Scientist: A histidine sits on a strand of this target, between an isoleucine-bearing strand and a helix rich in leucine and lysine. The protein is a pyridoxamine 5'-phosphate oxidase family member from Catalimonadaceae, and the design is a 69-residue helical minibinder.

Target: MTGSLTDYQINTLLASQLVGRLGCGSQEELYVVPIIYAFDSPYLYSHTREGTKITLMRKHTKVCVQIDQIDNLANWRSVIVWGRFEELSGNEAESGLRLLKNRLYPLITSQYSQSLLDLKAEDMNRSSQTPEVLYRIRIERQSGRFEKS

Starting binder: QEERDELLEDIAELIYDVIDLFFEDGDDPEDILQVARFVLKKAFGIDPSSIFKTVEDMEEFLEDYEDNQ

How do they meet?

Colleague: All structures and binding effects here are model predictions, which experiments might contradict. The binder's first helix runs past that histidine, the target's His47, touching Pro34, Ile36, Arg49 and the helix carrying Leu100 and Leu104. Its second helix covers the target's Leu18, Leu107 and Ile108.

Scientist: What happens in the first trial, with E13P, D20E and E24M in the binder?

Colleague: Computed binding goes down, and the variant has no reliable pose. The original first-helix acids form salt bridges with the target: Glu13 with Lys53, Asp20 with Arg49 and Glu24 with Arg126. Methionine cannot form one, and proline may disturb the helix, but the effects cannot be separated.

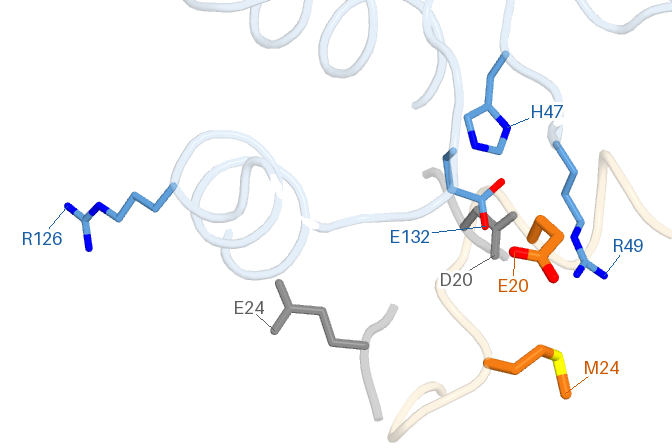
D20E and E24M near the target's Arg49, Arg126 and Glu132, with old side chains gray, new ones orange and target residues blue. These views use one predicted model apiece and draw its polar contacts as dashes; the text follows the consensus of the predictions, so the two can differ.

Scientist: And E13D, L14Y and F22S?

Colleague: Predicted affinity decreases sharply, with no dependable placement. In the starting binder, Leu14 rests on the target's Pro34, Ile35 and Ile36, while Phe22 lies against Lys101, Leu104, Tyr105 and Ile108. Tyrosine may crowd the first patch, and serine would leave the second largely uncovered.

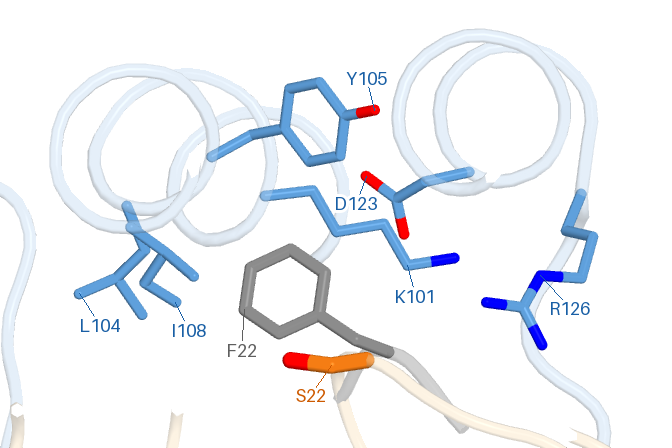
F22S, laid onto the earlier pose, by the target's Leu104, Tyr105 and Ile108.

Scientist: What about E13S, F22M and F38Y?

Colleague: The modelled interaction gets much weaker, and the new contacts are uncertain. Methionine lacks the broad face of the binder's Phe22. Tyrosine adds a hydroxyl where the second helix's Phe38 meets the target's Leu18, Leu107 and Ile108, possibly a poor match for such greasy surroundings.

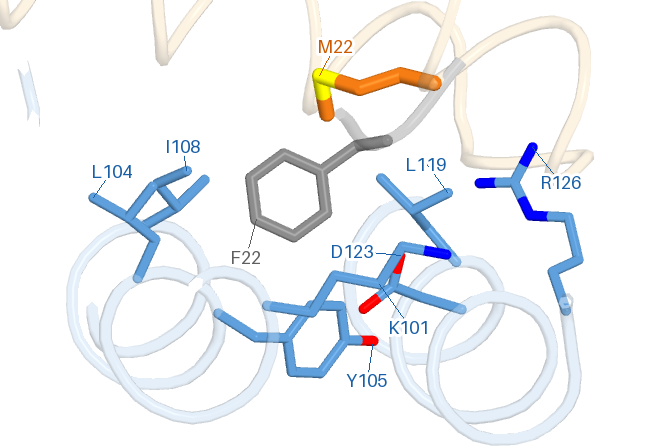
F22M, laid onto the earlier pose, near the target's Lys101, Leu104, Tyr105 and Ile108.

Scientist: How do V18I, F23L and A43V fare?

Colleague: They are expected to hurt, and the binder's position is unresolved. Its Val18 originally touches the target's Ile36, Phe23 touches Leu119, and Ala43 sits against Val19 with a backbone hydrogen bond to Arg21. The replacements stay nonpolar, so shape may be the trouble.

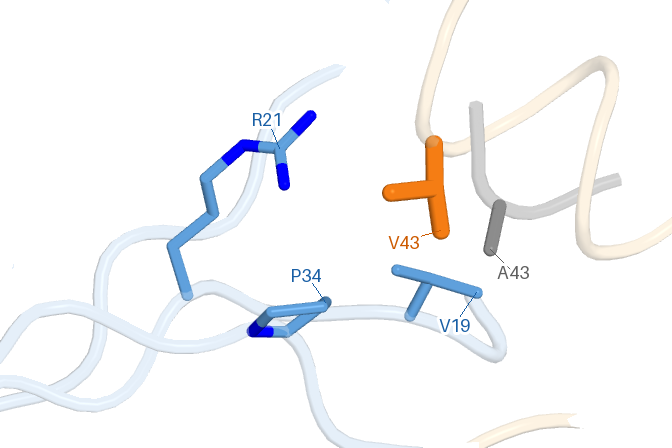
A43V beside the target's Val19, Arg21 and Pro34.

Scientist: Suppose the edits are L14F, Y16L and F44L?

Colleague: Computed binding falls, without a trustworthy pose. The binder's Leu14 and Phe44 both lean on the target's Pro34, and Tyr16 lies along Arg49. Exchanging leucine and phenylalanine around that proline keeps the chemistry similar but may spoil the fit.

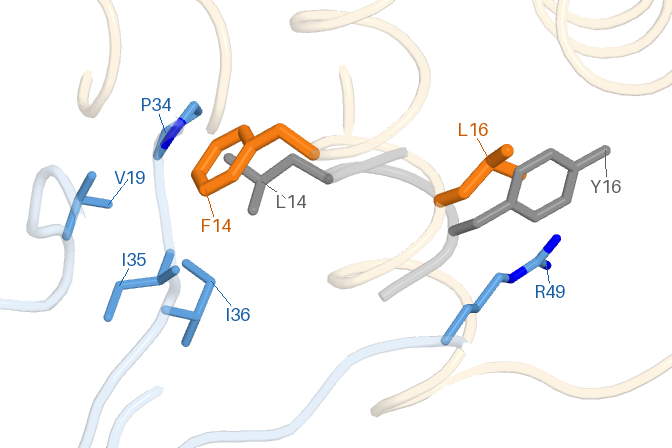
L14F and Y16L with the target's Pro34, Ile35, Ile36 and Arg49.

Scientist: What do D20S and L21F do?

Colleague: They bring a large drop in predicted affinity, leaving the arrangement in doubt. Serine gives up the charge that pairs the binder's Asp20 with the target's Arg49. Phenylalanine may also be too bulky for Leu21's place against the target's His47 and Leu100.

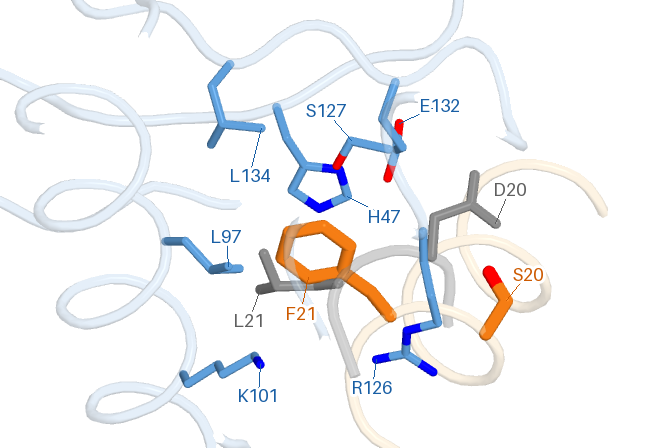
L21F and D20S near the target's His47, Leu97, Lys101 and Glu132.

Scientist: And the trial with D10E, E13I and Y16K?

Colleague: The modelled interaction weakens, and no convincing complex emerges. The binder's Asp10, which touches the target's Pro34, gets longer, and position 13 loses the acid facing Lys53. Lysine at 16 would put a positive charge by the target's Arg49, perhaps causing repulsion.

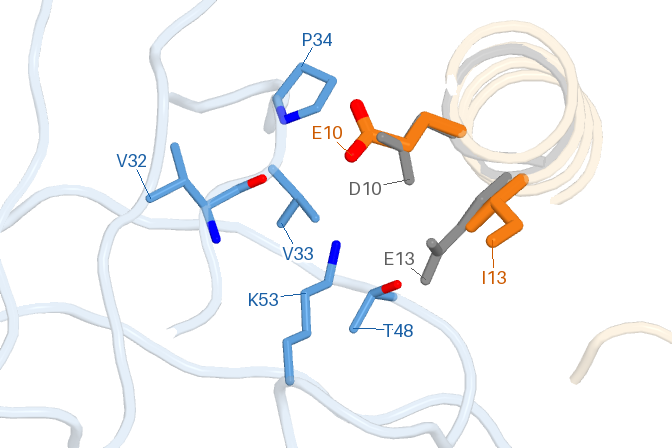
D10E and E13I, laid onto the earlier pose, near the target's Pro34, Thr48 and Lys53.

Scientist: How about L21M with Q34I?

Colleague: That pair is expected to hurt, again with an unsettled pose. Flexible methionine may fit the target's His47 and Leu100 less snugly than leucine. Isoleucine replaces the binder's polar Gln34, which rests on the target's Tyr112. Either could be responsible.

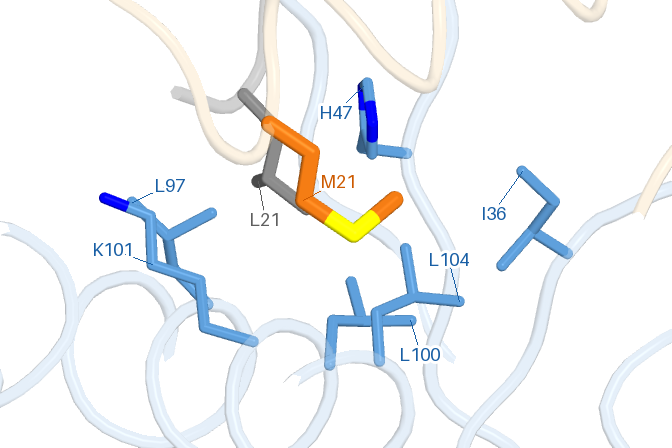
L21M among the target's His47, Leu97, Leu100 and Leu104.

Scientist: What comes of E13R and Y16T?

Colleague: Computed binding is essentially unchanged, so the starting design remains the running best. The binder's Arg13 finds no stable partner, Thr16 still touches the target's Arg49, and Gln34 gains a backbone hydrogen bond with the target's Tyr112. The lost bridge to Lys53 seems dispensable, or else is compensated.

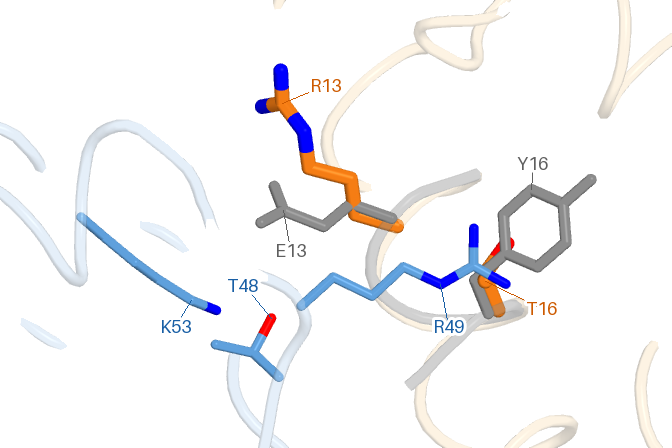
Y16T and E13R beside the target's Thr48, Arg49 and Lys53.

Scientist: What about L21I and E59L?

Colleague: Predicted affinity increases, and both edits enter the running best. The binder's Ile21 keeps the target's His47 and Leu100 and adds Leu97, Lys101 and Leu104, suggesting that its branched shape suits this mostly nonpolar hollow. In the third helix, Leu59 reaches the target's Lys120, where glutamate had no lasting contact.

The pose also shifts. The binder's Asp25 pairs with the target's Lys101, Asp17 trades Thr48 for a hydrogen bond to His47, and Val18 leaves Ile36. Neither edit can take sole credit.

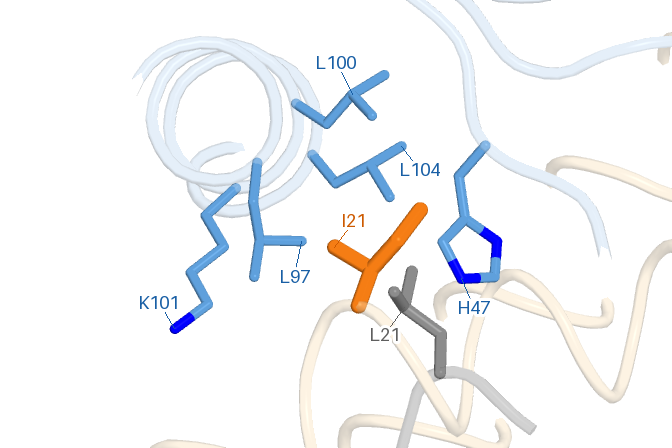
L21I with the target's His47, Leu97, Leu100, Lys101 and Leu104.

Scientist: On that design, what do E9K, D27V and L62I do?

Colleague: The modelled interaction gets stronger, and all three are carried forward. The binder's Lys9 hydrogen-bonds to the target's Tyr31, where Glu9 had no steady partner. In the binder's loop, Val27 settles against the target's Tyr105, which aspartate only grazed; a nonpolar group plausibly suits that ring better. Position 62 stays clear of the target. Meanwhile, the binder's Ile21 loses Leu97, Asp20 leaves His47, and Asp17's bond to His47 now involves the backbone.

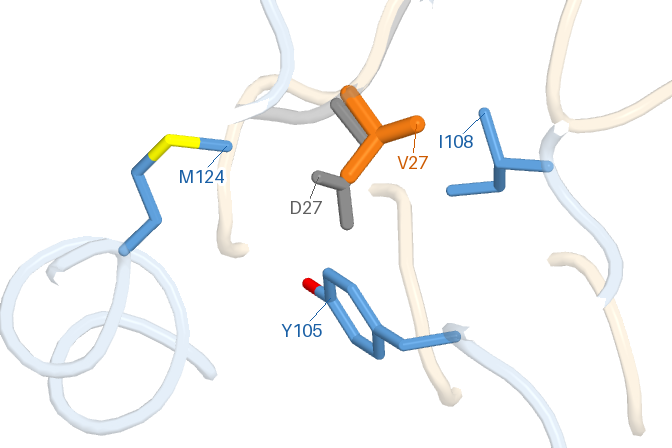
D27V near the target's Tyr105, Ile108 and Met124, with the old binder laid onto the new pose.

Scientist: And D17K with E24Q?

Colleague: Computed binding goes down. The binder's Lys17 preserves the contacts with the target's His47, and Gln24 loses only a glancing touch on Ser127. However, the pose moves, bringing the binder's Lys9 near the target's Lys53. Removing two acids and adding a lysine may be unfavorable beside this positively charged patch.

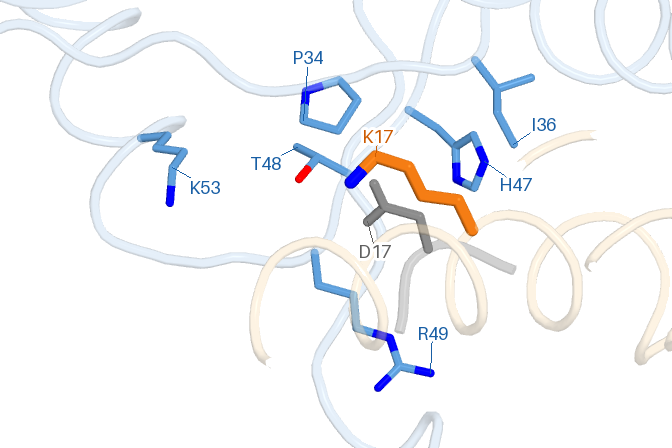
D17K near the target's His47, Thr48, Arg49 and Lys53.

Scientist: How does the trial with G26F, V35S and F44W turn out?

Colleague: It is expected to hurt badly. The binder's Val35 presses on the target's Leu107, whereas Ser35 merely brushes Ile108, so lost nonpolar packing is a likely cost. Trp44 still meets the target's Pro34. Phe26 finds no partner, and its neighbor Val27 comes off the target's Tyr105, perhaps because the loop needs glycine's flexibility.

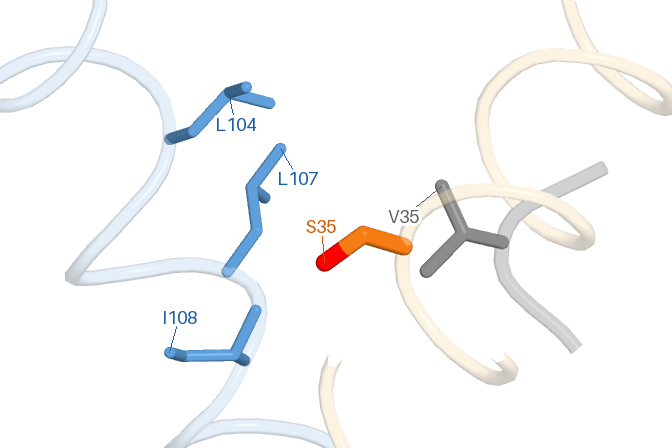
V35S beside the target's Leu104, Leu107 and Ile108.

Scientist: What of I21V, F22M and E24I?

Colleague: Predicted affinity decreases steeply. The binder's Val21 trades the target's Leu100 for Leu97, Met22 keeps Tyr105 and Ile108 but loses Leu104, and Ile24 hardly reaches Lys120. Trimming two adjacent side chains probably leaves the target's helix less well covered.

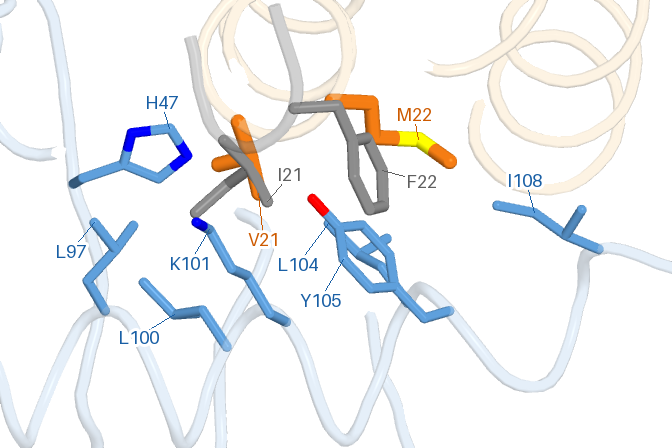
I21V and F22M against the target's His47, Leu100, Leu104 and Tyr105.

Scientist: And D17L with F22Q?

Colleague: The modelled interaction becomes far weaker, with no credible pose. Leucine removes the binder's polar side chain beside the target's His47, while glutamine puts an amide where Phe22 covers Leu104, Tyr105 and Ile108. Each may mismatch its surroundings.

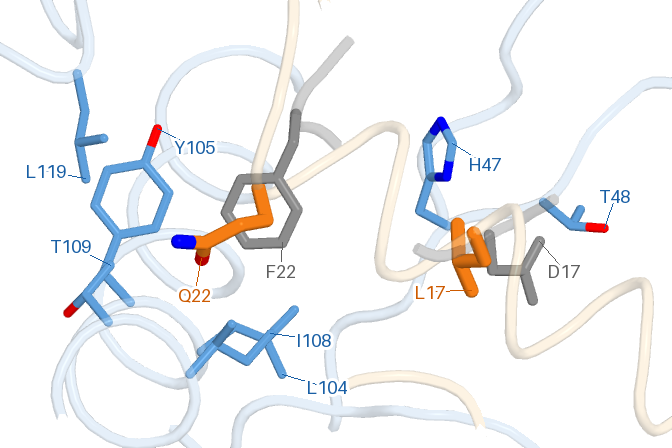
D17L and F22Q near the target's His47, Leu104, Tyr105 and Ile108.

Scientist: What happens with L14V, E24G and D31S?

Colleague: Computed binding drops a long way. The binder's Val14 keeps the target's Pro34 and Ile36 but misses Ile35. Ser31 loses Asp31's hydrogen bond to the target's Ser110 and its contact with Ile108. Gly24 only skims the target's Arg126 and may loosen its own helix. The binder shifts, and despite some new packing, Ile21 leaves the target's Leu104 and Asp25 releases Lys101 and Tyr105.

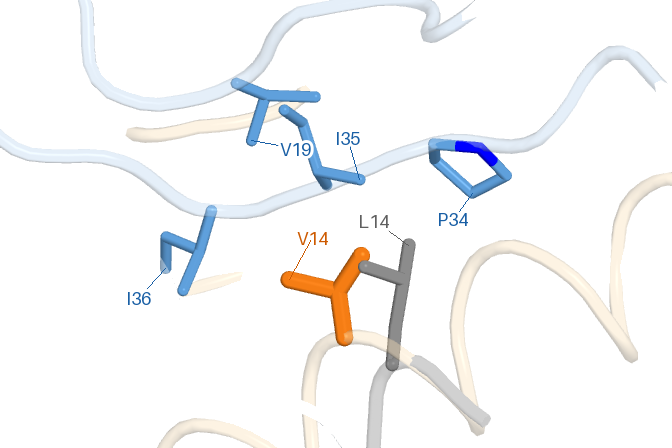
L14V by the target's Val19, Pro34, Ile35 and Ile36.

Scientist: What about F23K, Q34E and K42E?

Colleague: These are expected to help, and all join the running best. The binder's Lys23 forms a salt bridge with the target's Glu132, where phenylalanine no longer had a steady contact. Gln34 bonded to the target's Thr109; Glu34 bonds to the backbone and side chains of both Thr109 and Ser110 and touches Ile108. A carboxylate seems well suited to that loop's hydrogen-bond donors.

The binder's Glu42 stays on the target's Val19, exchanging a hydrogen bond to Gln17 for a backbone one with Arg21. Elsewhere, its Asp17 and Asp20 recover their earlier His47 contacts, and Ile21 regains Leu97. The edits' individual shares are unknown.

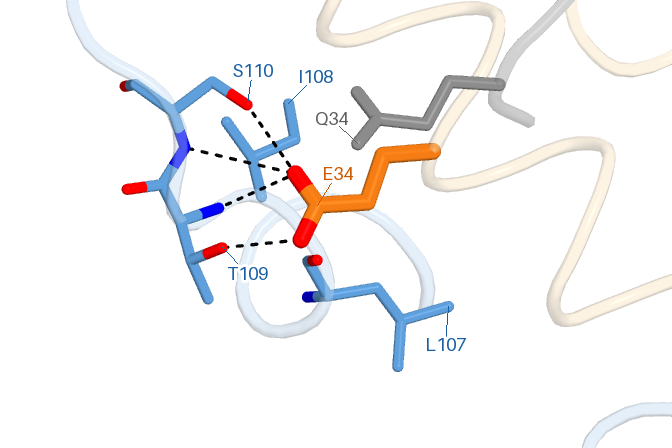
Q34E beside the target's Ile108, Thr109 and Ser110.

Scientist: Which design is best overall?

Colleague: That one, carrying E9K, L21I, F23K, D27V, Q34E, K42E, E59L and L62I. Its predicted binding is far stronger than at the start, and its interface is modelled with confidence.

Final binder: QEERDELLKDIAELIYDVIDIFKEDGVDPEDILEVARFVLKEAFGIDPSSIFKTVEDMLEFIEDYEDNQ

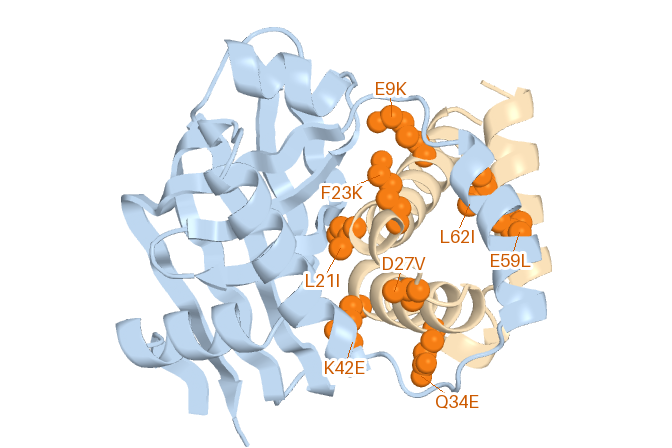
The final complex, with the target pale blue, the binder pale orange and side chains that differ from the start as orange spheres.

Scientist: So what does this target want from a binder?

Colleague: The predictions favor a closely fitted nonpolar core, though edits always come in groups, so single positions are inferred. The binder's Ile21 fits between the target's His47 and the Leu97 to Leu104 stretch, with aromatic Phe22 on Leu104 and Tyr105. Its Leu14 covers Pro34 through Ile36, Val35 and Phe38 cover Leu107, Val27 meets Tyr105, and Leu59 ends up against Asp123 and Met124.

Around that core, they favor complementary polar groups: the binder's Asp17 for the target's His47, Asp20 for Arg49, Asp25 for Lys101, Lys23 for Glu132, and Asp31 and Glu34 for the Thr109 and Ser110 loop. Binder positions 13 and 16 look more tolerant. The changes to avoid, judging by the groups with weaker predicted binding, are replacing Phe22, resizing Leu14 or Ile21, making Val35 polar, removing the acids at 17, 20 or 31, and putting proline or glycine into the first helix.